The target was a DUF3795 domain-containing protein from Eubacteriales. Its binding site combined a cysteine-rich loop region near the N terminus with helices and a connecting loop near the C terminus. The binder was a nanobody, numbered here sequentially along its chain.

Target sequence: MIKETGYCGNHCEYCFFTDCDGCRSKNPSCSYSNLFDDKKCPNVVCCKNKNINGCWLCDKLSTCDTGFFSSGENDAKAYALYIKKYGIEQYTKRILQLMKKGYDYPKGFKEINAVDKVLGIFECEG

Starting nanobody: QVQLQESGGGLVQPGGSLRLSCAASGTIVRLYAMGWYRQAPGKERELVASIFRSDKTVYAESVEGRFTISRDNVKNTLYLQMNSLKPEDTAMYYCRDKKSDSWGQGTQVTVSS

Structure prediction before any mutation:
């Protein structure tokens, strides 16, 4: 039951890490959390400590390098920035539009590894 | 380790049909997030169809309505049914398991009169 956008901004419906039920499910899990010693996703922990429903609601998002936003894993930060500016509904529509143009969400965007480029594609690609 | 092997390519006339298969082997239990990609000479590889864990499918606009991606989790096989083929569809077609980042060797599809 992975139909929601995760706390970091990744859309779990289209995710390629599929050994989990998603961080918002009844049995929260995310394969990314397995990379950390305590098996907890830092983005989720941070959001819950601040009582916010996603990283796009954090006023420090632009400079954040927590968890999924660390260098080398920056596609999620572009998604969170897009959601902050345009909302989740528009983000979901945009994912589908881009995939119809041949973009490979999210795997291909992770491979770009540049927040500004990914955000630019979401904002400007016709 | 996931190993992928495509088959079913060939030479076909415009308007014709082909069915591509991608057989998965190794330690994979289920095919979750998979895609078909194509690369024409001198062009970048592009995604043409994706299938996700929920069986939701998404297609590139250039193939929507003509191509159908599907999978058989009993046979661990991914399929691409290609109908109403056009010369523009000529390319090497690859399947990919997105979780393991495994690619097949590719199968050539040539659409020519």
């Amino acid at each position: 039951m992975i139909k929601e956008t995760g706390y970091c901004g990744n859309h779990c419906e289209y995710c390629f890490f599929t050994d989990c039920d998603g961080c918002r499910s009844k049995n929260p899990s995310c394969s990314y959390s397995n990379l950390f010693d305590d098996k907890k996703c830092p983005n989720v922990v941070c959001c819950k400590n601040k009582n916010i429903n996603g990283c796009w609601l954090c006023d420090k998002l632009s400079t954040c390098d927590t968890g999924f936003f660390s260098s080398g894993e920056n596609d999620a930060k572009a998604y969170a920035l897009y959601i902050k500016k345009y909302g989740i509904e528009q983000y979901t529509k945009r994912i589908l539009q881009l995939m119809k143009k041949g973009y490979d969400y999210p795997k291909g965007f992770k491979e770009i590894n540049a927040v500004d480029k990914v955000l630019g594609i979401f904002e400007c690609e016709g | 380790q996931v190993q992928l092997q495509e088959s079913g390519g060939g030479l076909v006339q415009p308007g014709g049909s082909l069915r591509l298969s991608c057989a998965a082997s190794g330690t994979i239990v289920r095919l979750y997030a998979m895609g078909w990609y194509r690369q024409a000479p001198g062009k970048e590889r592009e995604l043409v169809a994706s299938i996700f864990r929920s069986d939701k499918t998404v297609y590139a606009e250039s193939v929507e309505g003509r191509f159908t991606i599907s999978r058989d989790n009993v046979k661990n096989t991914l399929y691409l049914q290609m109908n109403s083929l056009k010369p523009e569809d000529t390319a090497m077609y690859y399947c990919r398991d997105k979780k393991s980042d495994s690619w097949g060797q590719g199968t050539q599809v040539t659409v020519s009169s």

All structures and effects on binding were computed from predicted models of the interface, and none was measured. Each variant was built on and compared with the best design so far, called the parent.

## Variant 1: Y32N/A33I/R53Y

With Y32N/A33I/R53Y, predicted association was strongly disfavored relative to the parent. In the parent, CDR1 residues Tyr32 and Ala33 lay against target Thr18 and Phe16, while Arg53 in CDR2 hydrogen-bonded to the target's Cys20 backbone and formed a salt bridge with Asp21. The variant could not be placed reliably, leaving the cause unresolved.

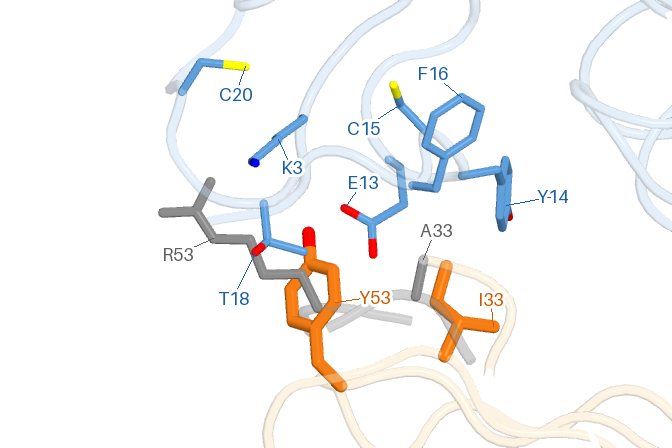
R53Y and A33I near target Phe16, Thr18 and Cys20, with old side chains gray, new ones orange and target residues blue. Here and below, any dashes link polar atoms that lie close in one sampled model; the text counts only contacts that most of the models share.

## Variant 2: R30K/L31K/K99Y

The R30K/L31K/K99Y variant was predicted to bind more strongly. In CDR3, Tyr99 traded the lysine's salt bridge with target Asp19 for packing against Phe16 and Phe17 and a backbone hydrogen bond to Lys107. The CDR1 lysines contributed little direct contact. Aromatic packing plausibly helped, although no edit was isolated. This variant became the parent.

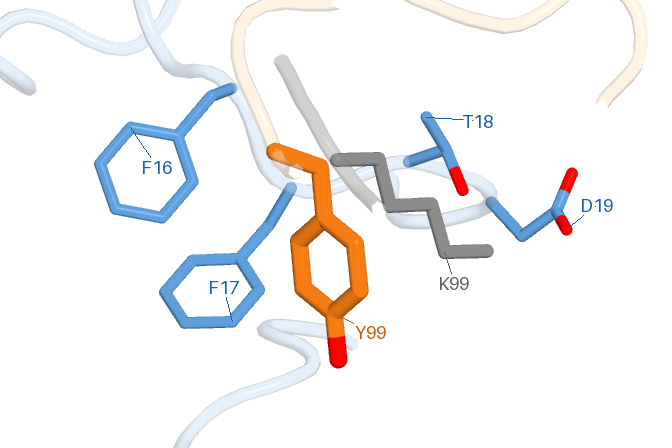
K99Y beside target Phe16, Phe17 and Asp19.

## Variant 3: R53F/Y99G

The predicted affinity of R53F/Y99G decreased sharply. Glycine removed the ring that had met target Phe16 and Phe17, and phenylalanine replaced an arginine that only grazed the target's Phe17–Cys20 stretch in this parent. No dependable complex emerged to distinguish their effects.

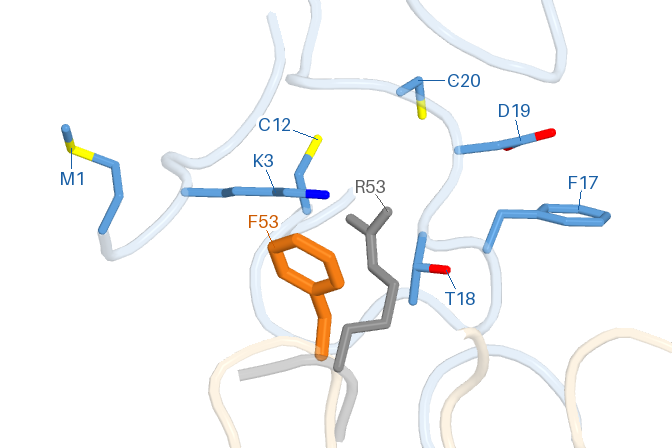
R53F near target Phe17, Thr18, Asp19 and Cys20.

## Variant 4: I28S

For I28S, computed affinity was higher than the parent's. Neither side chain at this CDR1 position made steady target contact. However, binder Lys30 and Lys31 gained backbone hydrogen bonds to target Thr18, and Tyr32 shifted from Thr18 to Phe17. Serine may have let the loop settle differently, outweighing polar contacts lost elsewhere. The edit was carried forward.

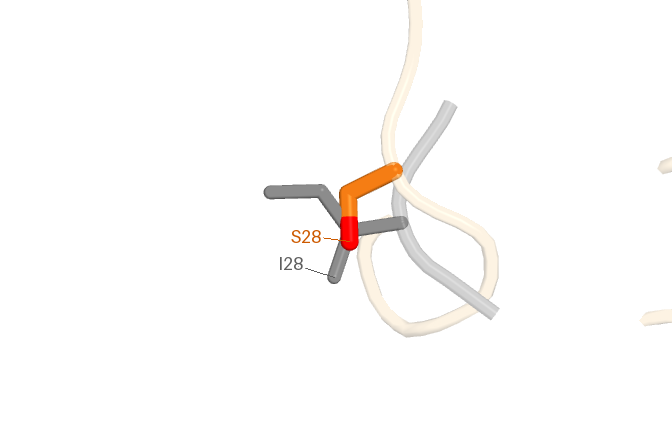
I28S, with no target residue close enough to be drawn.

## Variant 5: A33F/R96Y

The modelled grip of A33F/R96Y loosened greatly. Binder Ala33 had nestled against target Phe16, with a hydrogen bond between their backbones, and Arg96 in CDR3 had formed salt bridges with target Asp104 and Glu111. Crowding or lost charge pairing could have been responsible, but the variant's placement was too uncertain to tell.

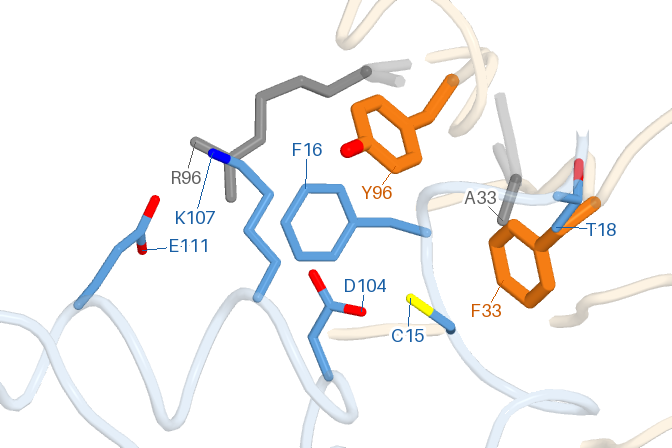
R96Y and A33F near target Phe16, Asp104 and Glu111.

## Variant 6: A33S/F52A/Y99W

A33S/F52A/Y99W appeared, in the prediction, to impair binding severely. The edits added polarity beside target Phe16, removed the CDR2 ring resting on target Tyr14 and Met99, and enlarged the ring facing Phe16 and Phe17. No trustworthy arrangement was found, so none could be blamed individually.

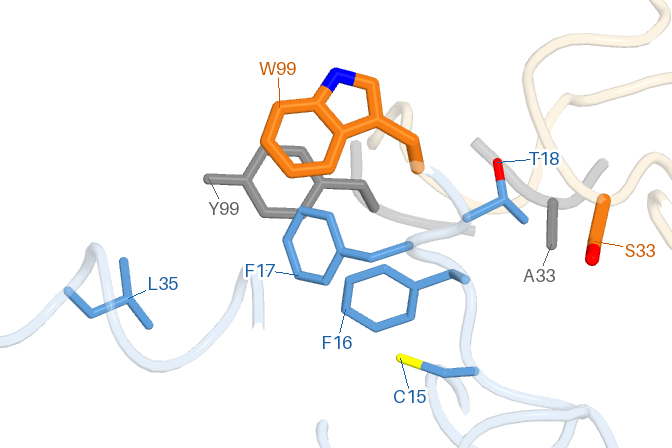
Y99W and A33S near target Phe16 and Phe17.

## Variant 7: R53L/Y99H

For R53L/Y99H, computed association was heavily disfavored. Leu53 still touched target Thr18 but could not supply arginine's hydrogen bond to the Cys20 backbone. His99 retained tyrosine's contacts, although its smaller, more polar ring may have suited the target's phenylalanines less well.

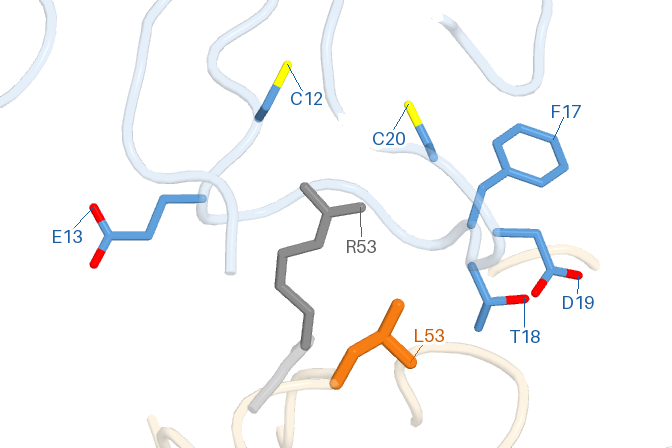
R53L beside target Thr18 and Cys20.

## Variant 8: Y59D/K98N

The Y59D/K98N variant was expected to bind much less strongly. Lys98 in CDR3 had lain along target Phe16, paired with Asp104 and hydrogen-bonded to the Tyr105 backbone. The shorter, neutral asparagine lost these interactions and touched Lys107 instead. Binder position 59 in CDR2 remained peripheral, making K98N the likelier cause.

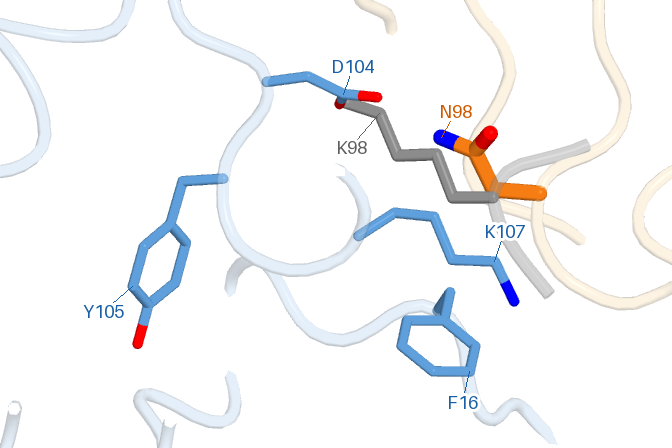
K98N among target Phe16, Asp104, Tyr105 and Lys107.

## Variant 9: F52Y

The predicted affinity of F52Y was maintained. Tyrosine preserved the packing against target Tyr14 and Met99, and its hydroxyl allowed a hydrogen bond to the Tyr105 backbone. Binder Lys98, meanwhile, lost contact with target Phe16. With no net gain, the parent kept Phe52.

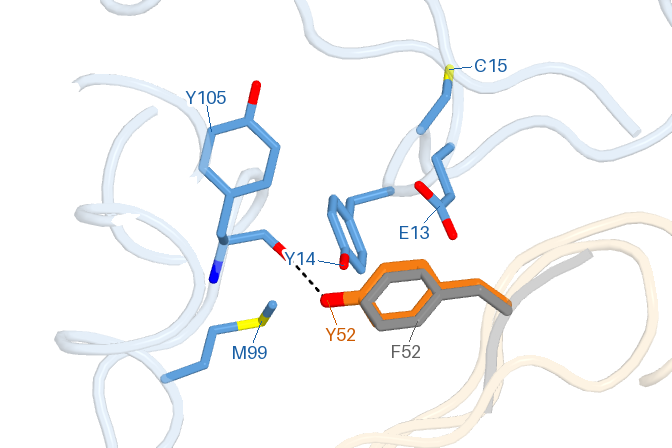
F52Y beside target Tyr14, Met99 and Tyr105.

## Variant 10: R53L/Y99M

For R53L/Y99M, modelled affinity was lower than the parent's. Leu53 again lacked the hydrogen bond to target Cys20, while Met99 in the binder kept tyrosine's contacts with target Phe16, Phe17 and Lys107. The milder loss than with R53L/Y99H suggested that methionine suited this greasy patch better than histidine.

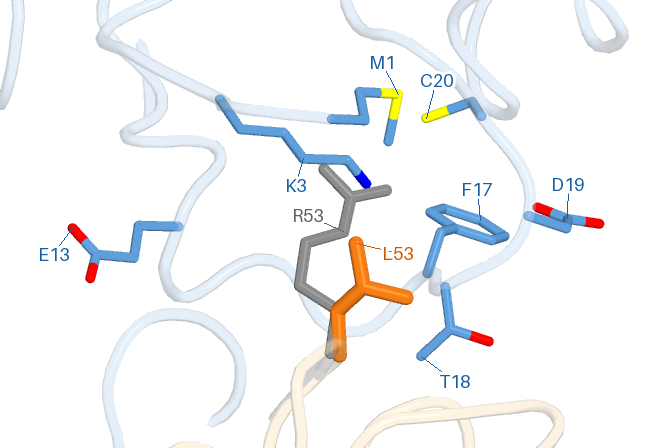
R53L near target Phe17, Thr18 and Cys20.

## Variant 11: R53L

The predicted grip of R53L alone loosened. Contact with target Thr18 survived, so the missing hydrogen bond to Cys20 was the likely cost. Set against the paired edits, this result implied that Y99H had added a penalty, whereas Y99M had added no clear one.

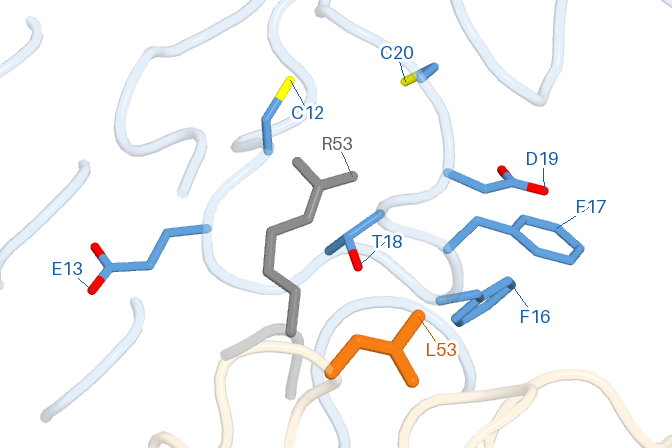
R53L alongside target Thr18, Asp19 and Cys20.

## Variant 12: Y59E/K98H

Y59E/K98H appeared to weaken computed binding greatly. His98 still met target Phe16 but lost the salt bridge to Asp104 and the hydrogen bond to Tyr105, and several CDR1 contacts disappeared. Glu59 merely brushed target Lys100. Lysine's reach and charge again seemed important, though both lysine replacements had come with an acid at binder position 59.

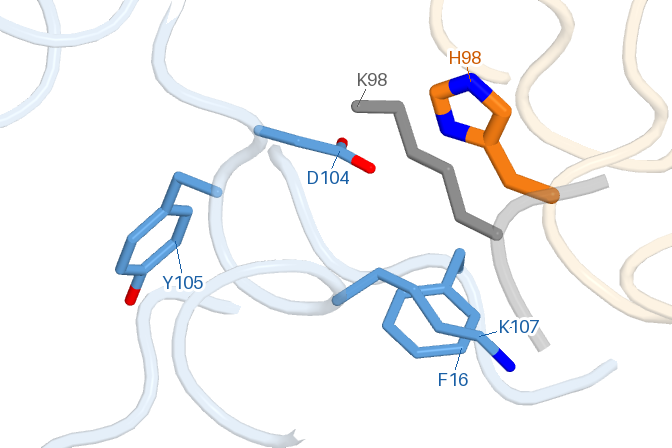
K98H among target Phe16, Asp104 and Tyr105.

## Variant 13: S28D/K30S/K31I

With S28D/K30S/K31I, predicted association was strongly disfavored. Asp28 stayed clear of the target, positions 30 and 31 lost their backbone hydrogen bonds to target Thr18, and binder Ala33 parted from Phe16. These losses suggested that CDR1 as a whole had shifted.

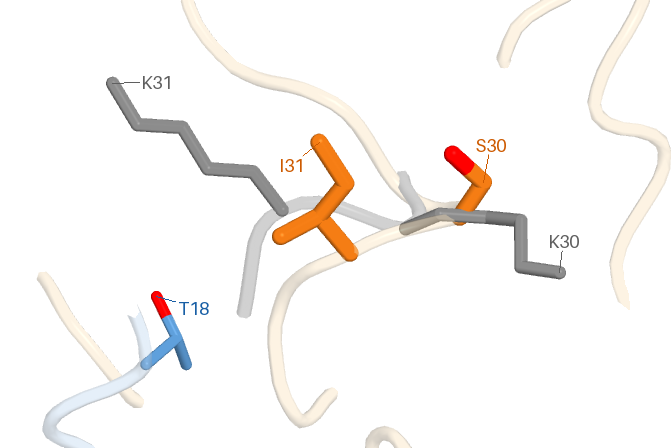
K31I and K30S near target Thr18, with the old binder laid onto the new pose.

## Variant 14: F52E/K56N

The F52E/K56N variant was predicted to bind far less strongly. Glu52 kept contact with target Tyr14 but lost Met99, and placed a charge on a largely nonpolar surface. Asn56, also in CDR2, gave up lysine's salt bridge with target Glu13. Either could have contributed, and CDR1 lost contacts too.

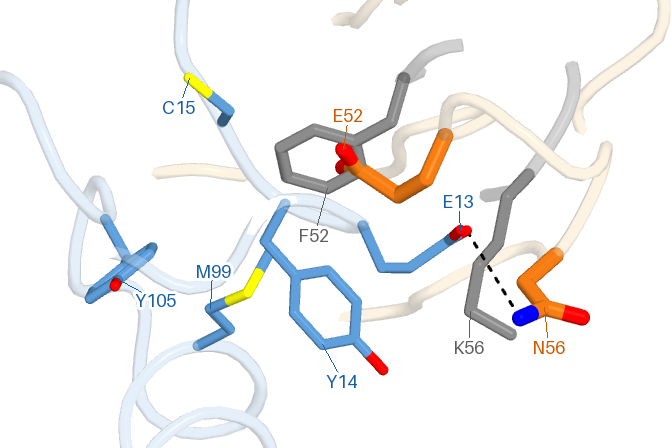
F52E and K56N near target Glu13, Tyr14 and Met99.

## Variant 15: Y32S/V58Q

The computed affinity of Y32S/V58Q decreased. Ser32 lost tyrosine's packing against target Phe17, and neighboring CDR1 backbone hydrogen bonds vanished. In CDR2, Gln58 retained valine's contact with target Met99 but not Leu96. Both edits reduced nonpolar contact, a plausible reason for the decline.

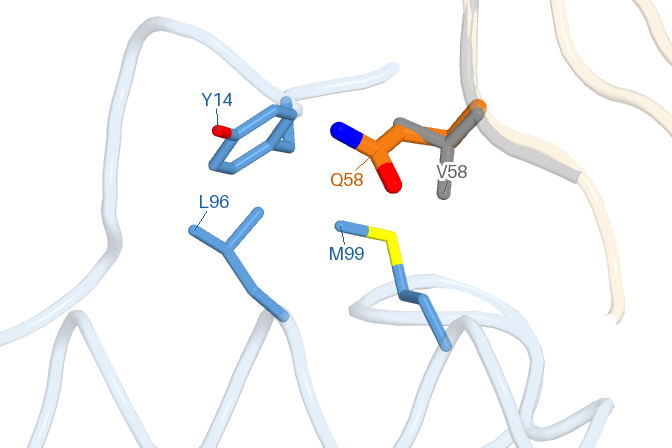
V58Q beside target Tyr14, Leu96 and Met99.

## Variant 16: S50A/K56R

For S50A/K56R, predicted affinity was higher than the parent's. Arg56 kept the salt bridge with target Glu13 but not lysine's contact with Tyr14, and CDR2 position 50 had no steady contact before or after. In the framework, Leu47 gained packing against target Met99, and Glu64 paired with target Lys100. Better seating may explain the gain, which belonged to the pair. Both edits were carried forward.

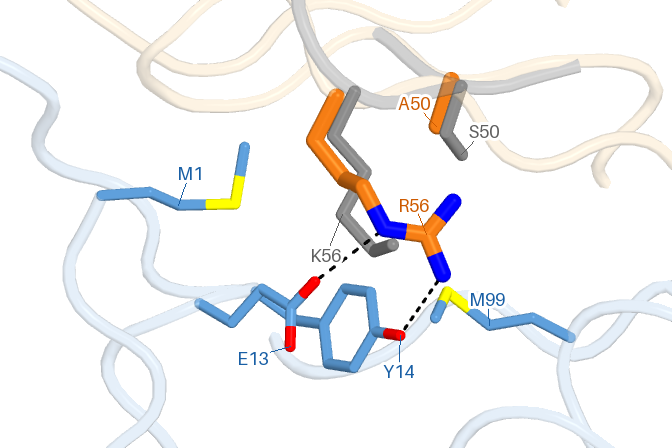
K56R and S50A near target Glu13, Tyr14 and Met99.

## Variant 17: F52M/S54N

The modelled grip of F52M/S54N loosened. Methionine at binder position 52 reached target Tyr14 but not Met99, and Asn54 in CDR2 lost serine's contact with target Met1. Binder Arg53 also left target Ile2. A flexible chain may have spanned this patch less well than a ring.

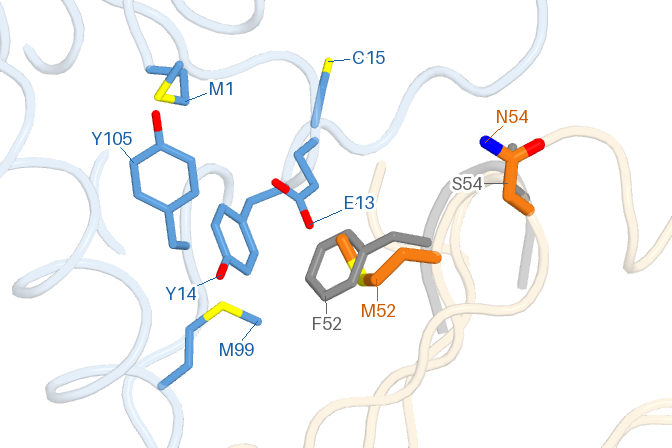
F52M and S54N near target Met1, Tyr14 and Met99.

## Variant 18: R53F/K98H

R53F/K98H was predicted to impair binding severely. It removed the arginine that hydrogen-bonded to the target's Phe17 and Cys20 backbones, and the lysine that engaged Asp104 and Tyr105. The model could not position this variant with confidence.

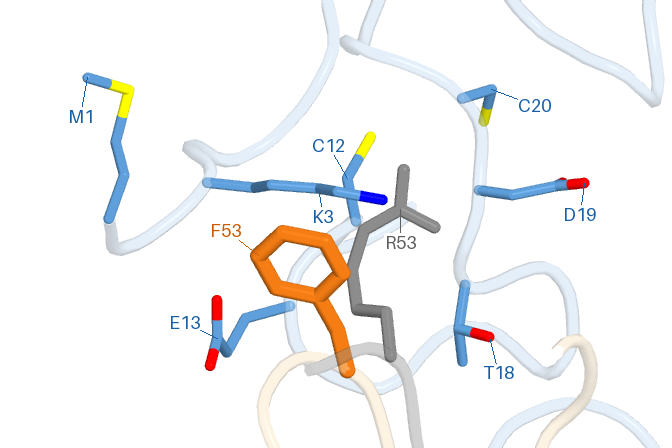
R53F near target Glu13, Thr18 and Cys20.

## The final design

The best design was variant 16, carrying I28S/R30K/L31K/S50A/K56R/K99Y. Its interface was modelled confidently, and its predicted binding was far better than that of the starting nanobody.

Final sequence: QVQLQESGGGLVQPGGSLRLSCAASGTSVKKYAMGWYRQAPGKERELVAAIFRSDRTVYAESVEGRFTISRDNVKNTLYLQMNSLKPEDTAMYYCRDKYSDSWGQGTQVTVSS

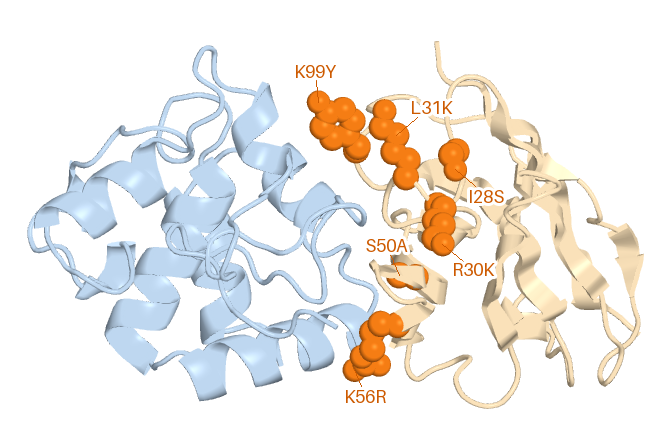
The final complex, with the target pale blue, the binder pale orange and side chains that differ from the start shown as orange spheres.

The predictions favored nonpolar cover for two target patches. Binder Tyr32, Tyr99 and the small Ala33 met Phe16 and Phe17, while an aromatic ring at position 52, with Val58 and Leu47, covered the surface around Tyr14 and Met99. Long, positive side chains suited the polar sites: binder Arg53 at the target's Cys20 backbone, Arg56 at Glu13, Arg96 at Glu111, and Lys98 at Asp104 and Tyr105. Serine at binder position 28 was favored too, perhaps because it helped the CDR1 backbone reach target Thr18.

The clearest edit to avoid was replacing Arg53 with leucine. Evidence from combined edits also argued against removing the positive charge at binder positions 56, 96 or 98, enlarging Ala33, or putting small or polar residues in place of the rings at 32, 52 and 99.